# Nanobody variants against an HTH hxlR-type domain-containing protein

The target is an HTH hxlR-type domain-containing protein from Pseudomonadota.

Target sequence: MKEPPYITPELHDAMRGVMVYVGGKIDSSKCPVRDVMDHIGDKWSSLLMVALGTRPHRFGELKRAVPDISQRMLTQTLRDLQADGLVSRHVFPTVPPSVEYRLTPMGESMMPPLMELMKWAAENHARIRQARLDFAESAAA

Starting nanobody, numbered sequentially along the chain: QLQLVESGGGLVQAGGSMRLSCAASRNLEIILYGWHRQAPGKQRELVAKIVLKKPDYADSVKGRFTISRDNTKNTVYLQMNSLKVEDTAVYYCAATVLFPFKTYWGQGTQVTVSS

The two are predicted to dock like this:
Amino acid sequence: MKEPPYITPELHDAMRGVMVYVGGKIDSSKCPVRDVMDHIGDKWSSLLMVALGTRPHRFGELKRAVPDISQRMLTQTLRDLQADGLVSRHVFPTVPPSVEYRLTPMGESMMPPLMELMKWAAENHARIRQARLDFAESAAA
Amino acid sequence: QLQLVESGGGLVQAGGSMRLSCAASRNLEIILYGWHRQAPGKQRELVAKIVLKKPDYADSVKGRFTISRDNTKNTVYLQMNSLKVEDTAVYYCAATVLFPFKTYWGQGTQVTVSS
Repeated sequence: MKEPPYITPELHDAMRGVMVYVGGKIDSSKCPVRDVMDHIGDKWSSLLMVALGTRPHRFGELKRAVPDISQRMLTQTLRDLQADGLVSRHVFPTVPPSVEYRLTPMGESMMPPLMELMKWAAENHARIRQARLDFAESAAA
Repeated sequence: QLQLVESGGGLVQAGGSMRLSCAASRNLEIILYGWHRQAPGKQRELVAKIVLKKPDYADSVKGRFTISRDNTKNTVYLQMNSLKVEDTAVYYCAATVLFPFKTYWGQGTQVTVSS
């Protein structure tokens, strides 16, 4: 049984999970792909990382770059990205002190695949919207 | 609104070099810069693009042209070496901004390569 070329041994092993039941529940955190996708799959994480891919940002600059994010959500998302090692927070000794957010080397390495997904989304958005309308009309009929 | 201003064009002899610049009027999150060109009587074609930090080139210019960006100056460059008469065109800068997701175009700069 031969895997397609895009199923590398590394991906195959990563996607094979050990099913561990704890209190009758499967622990999906043992699957590296599920664990990572749960963290980077929300729209705020992706948008903030792309903004940081263009240059380092201060908090207010990120709020302006993604204007529909709330301040609370921006704070939490940056904290989560820092905890995952994708973003770093830098304090400069100015008066008053200034704070800047940057992608780490690991965060930078994620940009190529993320940009391909965004390109696909931009190219297909109109088709997706039309499909939603078609589905809604069919369901109502 | 984003304005893009190209500079650095002009007349150059075949085999020579020239550097184009394109300055963005605002410090927006530009995820992609592109250089396009349009020769007389031809369709506009992509010459080079840079997606964040990753450049990509048309086959006709690979090894001769280099795209780079300076995010501190909101500027993209096109270094053109070993120029050929066939490179004669109006060169246009394009920038795609993250939010709103939209591409802006410059007015163009003439590059003329004489034999």

All structures and effects on binding described here are predicted by computation, and none has been measured.

## CDR1 and its neighbouring loops

The first variant carries E29Q in the binder's CDR1. The starting design cannot be placed reliably on the target, so none of its residues, Glu29 included, has assignable partners. The swap is predicted to be damaging, and the start remains the current lead. Glutamine keeps glutamate's length but is neutral, which hints that the charge matters.

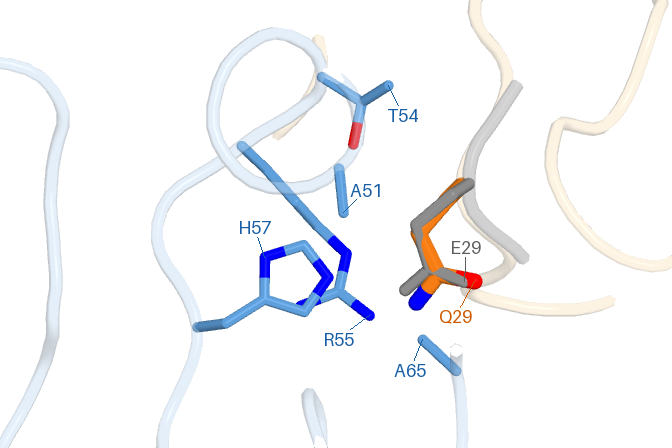
E29Q, with the old side chain in gray, the new one in orange, and target Ala51, Thr54, Arg55, His57 and Ala65 in blue. These views use one predicted model apiece and draw its polar contacts as dashes; a bond that most other predictions lack is treated as absent in the text.

The next variant makes the same position hydrophobic with E29L and adds a hydroxyl in CDR3 with F101Y. Together they are predicted to destabilize the complex. The placement stays uncertain, and the two effects cannot be separated.

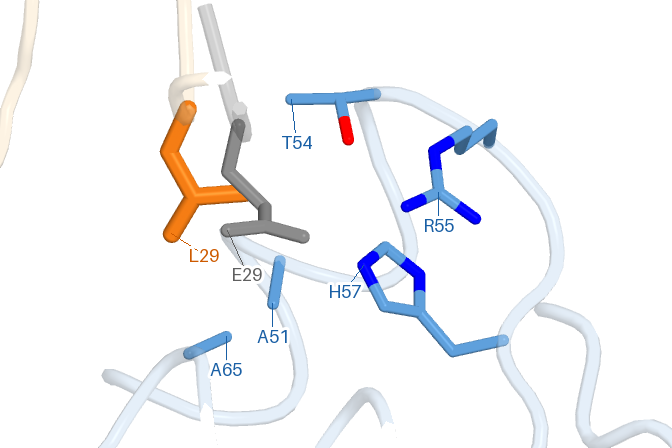
E29L beside target Ala51, Arg55 and His57.

I30R brings a positive charge into CDR1, while V51I slightly enlarges a CDR2 side chain. This pair is predicted to be damaging, with no dependable contacts to explain why.

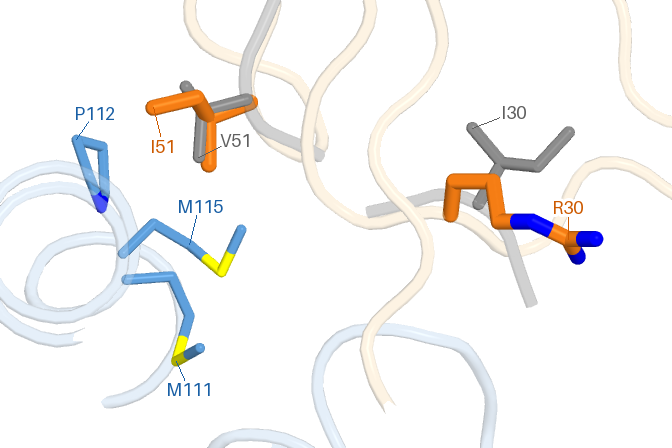
V51I and I30R near target Met111, Pro112 and Met115, with the old binder laid onto the new pose.

N27D adds an acid to CDR1, and K53H replaces a CDR2 lysine. The combination is predicted to be tolerated, but it offers no clear gain and is not kept. Both swaps may be neutral, or they may cancel.

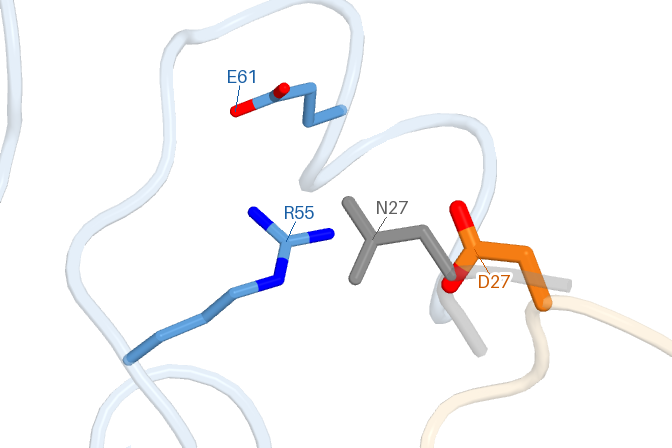
N27D with target Arg55 and Glu61.

E29D and K53S shorten two binder side chains, keeping the charge of the first and removing that of the second. The complex is predicted to be destabilized, and its geometry remains unresolved.

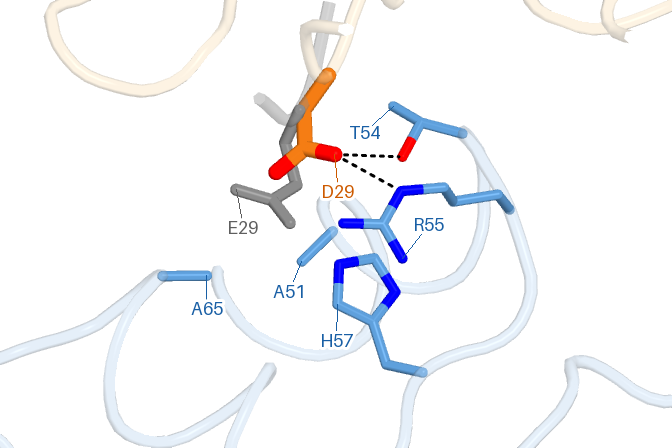
E29D, from the paired variant, near target Thr54, Arg55 and His57.

E29D is then made alone. It is predicted to be damaging even with binder Lys53 intact. Since aspartate is one methylene shorter than glutamate, position 29 seems to need reach as well as charge.

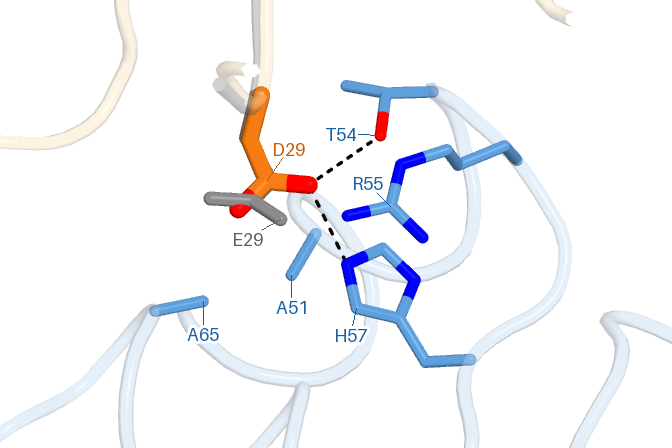
E29D with target Ala51, Thr54, Arg55, His57 and Ala65.

L52R in CDR2 and L98K in CDR3 exchange leucines for long, positive side chains. The prediction is a less stable complex. Loss of hydrophobic surface is a plausible cause, though no trustworthy model supports it.

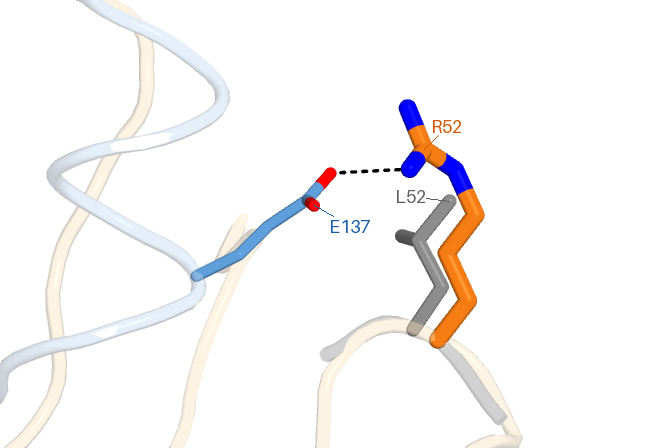
L52R and target Glu137, with the old binder superposed on the new pose.

In CDR1, I31L moves a side-chain branch without changing size. This is predicted to be damaging, so the start is still the current lead. Contacts remain unassigned, but a difference between isomers suggests that shape matters here.

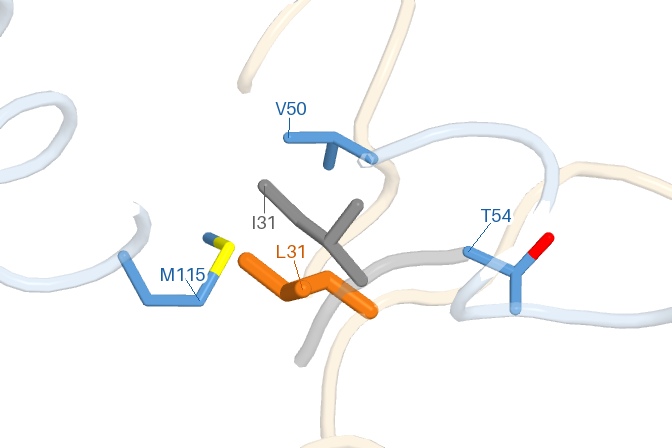
I31L beside target Val50, Thr54 and Met115.

## CDR3 and the target's helices

F99M and F101W replace two CDR3 phenylalanines whose partners are unknown. The pair is predicted to stabilize the complex and becomes the current lead. The binder now takes a credible position, with its Met99 against target Leu47 and Val66 and its Trp101 against the helical target residues Met118 and Ala122. A flexible methionine and a broad indole may fit this nonpolar surface better, although neither can be credited alone.

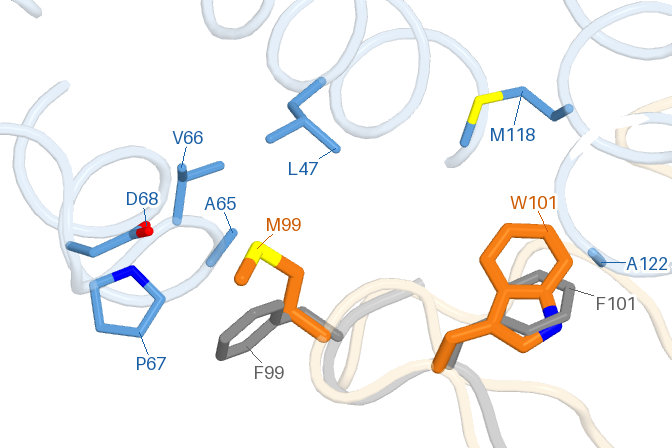
F99M and F101W with target Leu47, Val66, Met118 and Ala122.

## Around target Thr54 and Arg55

E29Q returns, now with L52G. In the current lead, binder Glu29 forms a salt bridge with target Arg55, hydrogen-bonds to His57 and rests against Ala51, His57 and Ala65. Binder Leu52 covers target Gly53, Thr54, Met111 and Met115. The variant is predicted to be severely damaging. It can no longer be placed reliably, probably because it gives up an ion pair and a hydrophobic anchor at once.

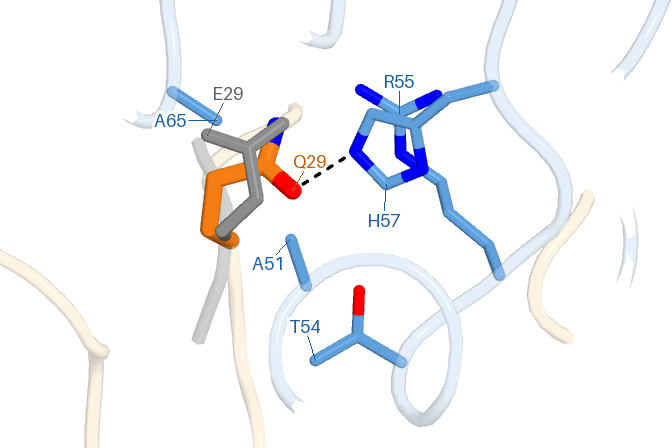
E29Q among target Ala51, Arg55, His57 and Ala65.

N27Y alters binder Asn27, which hydrogen-bonds to target Arg55. The swap is predicted to be advantageous and is carried forward. Tyr27 keeps that bond while contacts shift elsewhere: binder Asn71, in the framework, trades a hydrogen bond to the target's Thr54 backbone for packing against Arg55. Binder Leu98 also reaches target Leu47, and binder Ile31 leaves target Met115. The benefit may therefore come from a modest reseating of the nanobody.

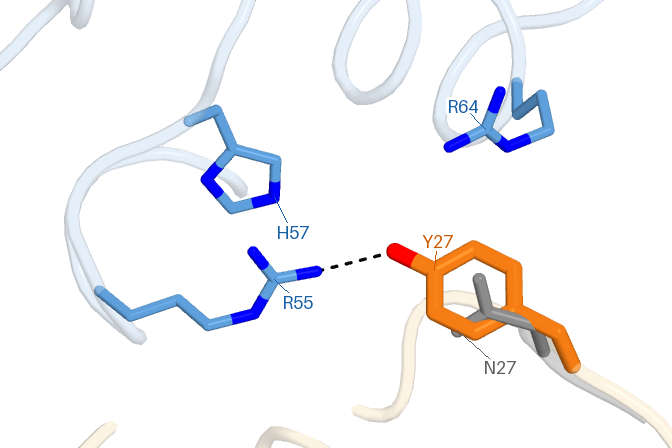
N27Y with target Arg55, His57 and Arg64, the old binder laid onto the new pose.

I30K and L52R replace binder Ile30, which only grazes target Thr54, and Leu52, which lies over the patch containing target Met111 and Met115. They are predicted to destabilize the complex strongly, and no clear binding mode survives. Arginine would suit those methionines poorly, consistent with the earlier L52R variant, but Lys30 may contribute.

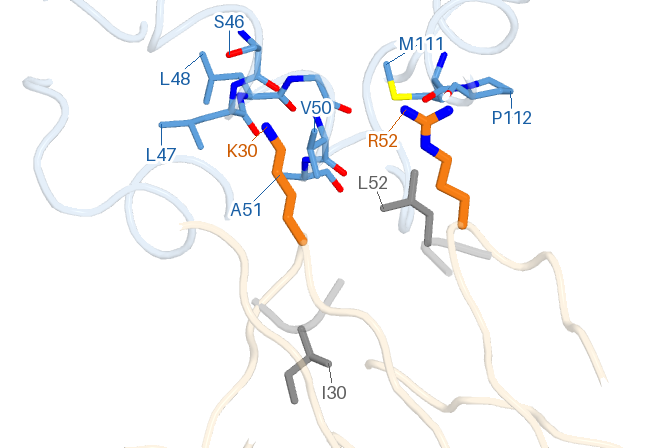
L52R and I30K with target Leu47, Val50, Met111 and Pro112, the variant laid onto the earlier design's pose.

## The helical face and its rim

L98I changes a CDR3 leucine that sits against target Leu47, Val50 and Ala51. The swap is predicted to be highly damaging, and the binder's position becomes uncertain. Isoleucine branches next to the backbone, so it probably cannot follow this helix as leucine does, or it distorts the loop.

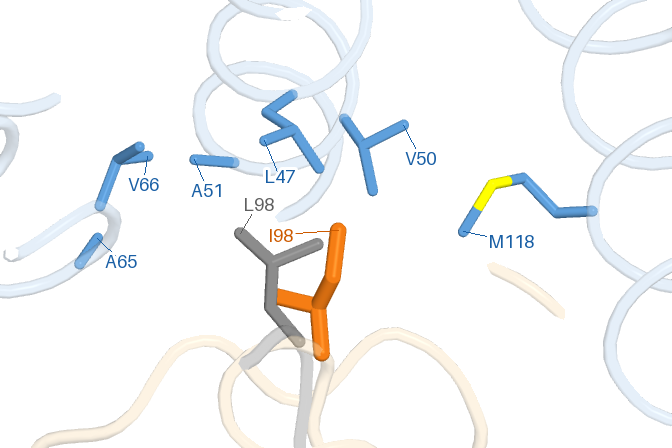
L98I near target Leu47, Val50, Ala51 and Ala65.

Y27H and I30L alter the binder's hydrogen-bond partner for target Arg55 and its glancing contact with target Thr54. A large destabilization is predicted, leaving no contacts that can be trusted. Histidine may fail to reproduce tyrosine's reach, or Leu30 may reshape CDR1.

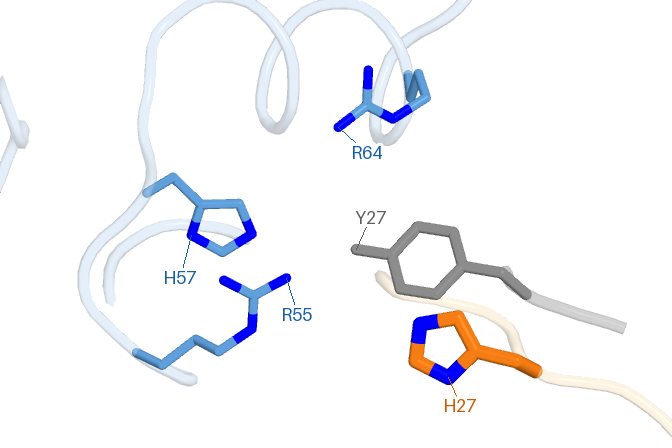
Y27H beside target Arg55, His57 and Arg64.

L32E and Y33V replace CDR1 residues that make no persistent contact with the target. This variant is predicted to be advantageous and takes over as the current lead. Binder Glu32 forms a salt bridge with target Lys119, Val33 has no steady partner, and binder Leu98 loses touch with target Ala51. The new ion pair is the likeliest explanation, but no variant separates it from Y33V.

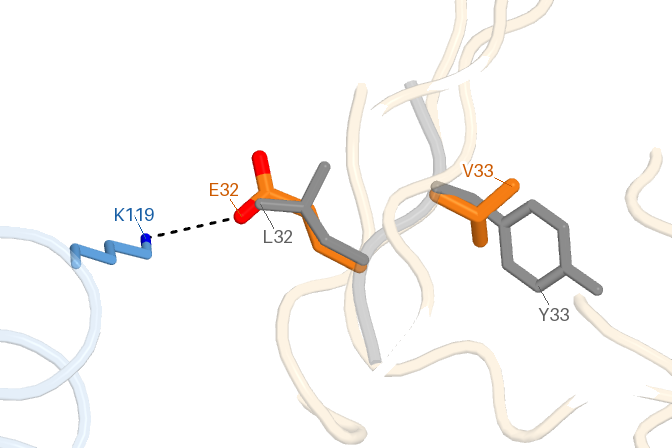
L32E and Y33V with target Lys119.

L52H and M99W change binder Leu52, on the target's Met111 and Met115 patch, and binder Met99, on target Leu47 and Val66. The pair is predicted to destabilize the complex greatly. His52 retains only target Met111, and Trp99 moves to the target loop residues Pro67 and Asp68. Binder Tyr27 gains packing against target Arg55 and binder Leu98 regains target Ala51, but these apparently cannot repay the lost hydrophobic contact.

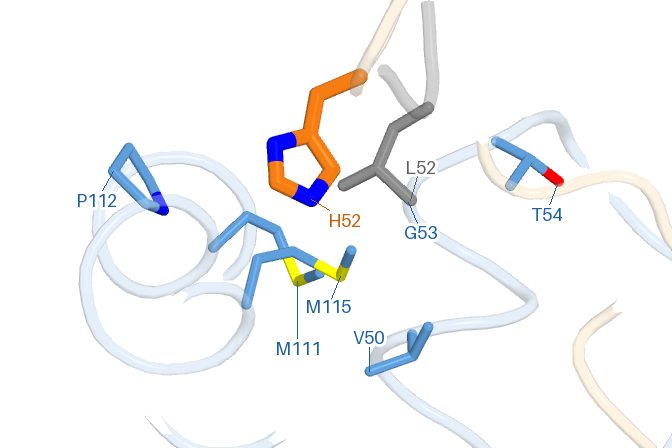
L52H with target Gly53, Thr54, Met111 and Met115.

## CDR1 against the target's Arg55 loop

Y27W enlarges the binder residue that hydrogen-bonds to target Arg55, and I31L alters one that leans on target Val50 and Thr54. The result is predicted to be very damaging, with no dependable placement. I31L was already unfavourable alone in the starting design and may explain part of this, while tryptophan's share is unknown.

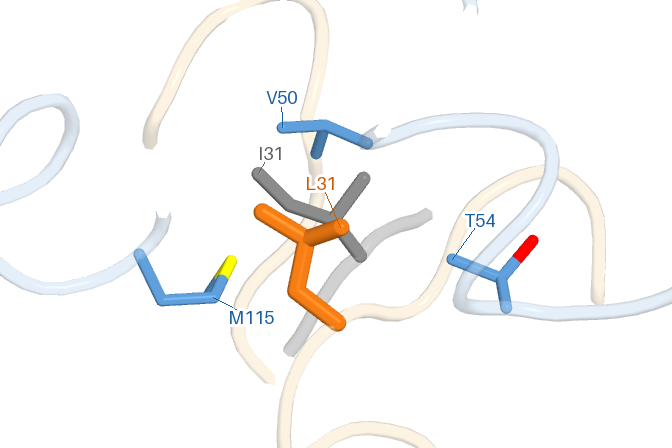
I31L near target Val50, Thr54 and Met115.

E29R reverses the charge of binder Glu29, which pairs with target Arg55 and here hydrogen-bonds to Thr54 and His57. The swap is predicted to destabilize the complex. Arg29 keeps similar packing and the His57 bond, and binder Leu98 regains target Ala51, but the Thr54 bond and the salt bridge are gone. Repulsion from the nearby Arg55 probably adds to the cost.

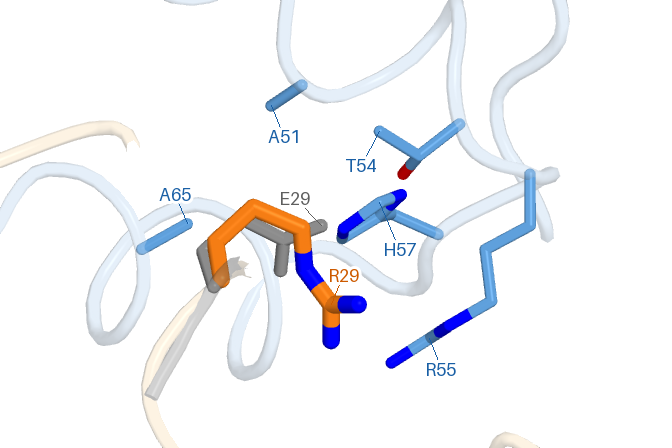
E29R with target Ala51, Thr54, Arg55, His57 and Ala65.

## The interface as a whole

The best design overall carries N27Y, L32E, Y33V, F99M and F101W. It is predicted to form a far more stable complex than the start, with moderate confidence in the modelled interface.

Final sequence: QLQLVESGGGLVQAGGSMRLSCAASRYLEIIEVGWHRQAPGKQRELVAKIVLKKPDYADSVKGRFTISRDNTKNTVYLQMNSLKVEDTAVYYCAATVLMPWKTYWGQGTQVTVSS

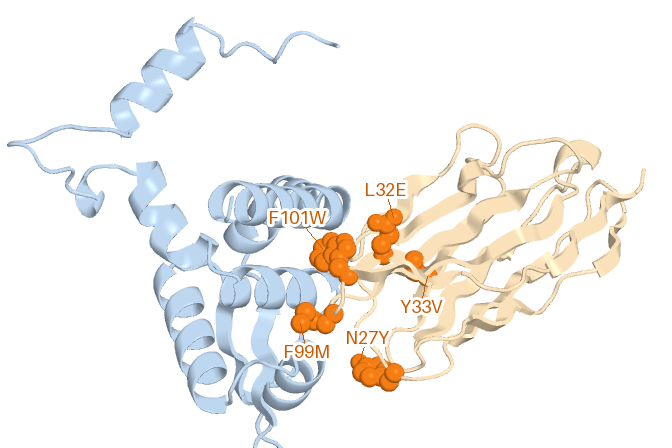
The final complex, with the target in pale blue, the binder in pale orange and side chains that differ from the start as orange spheres.

The predictions favour a closely fitted hydrophobic centre. In CDR3, Leu98 meets target Leu47, Val50 and Ala65, Met99 meets target Leu47 and Val66, and Trp101 spans target Val50, Met115, Met118 and Ala122. Binder Ile31 lies on target Val50 and Thr54, and binder Leu52 covers the target's Met111 and Met115 patch.

Around this centre they favour complementary polar groups: binder Glu29 and Tyr27 facing target Arg55, and binder Glu32 facing target Lys119. Binder Lys53 pairs with target Glu108, although its importance is never tested alone.

The clearest things to avoid are shortening, neutralizing or reversing the acid at binder position 29, and interchanging leucine and isoleucine at 31 or 98. On the weaker evidence of paired swaps, the predictions also disfavour glycine or polar residues at 52, lysine at 98, tryptophan at 99, histidine or tryptophan at 27, and replacement of Ile30.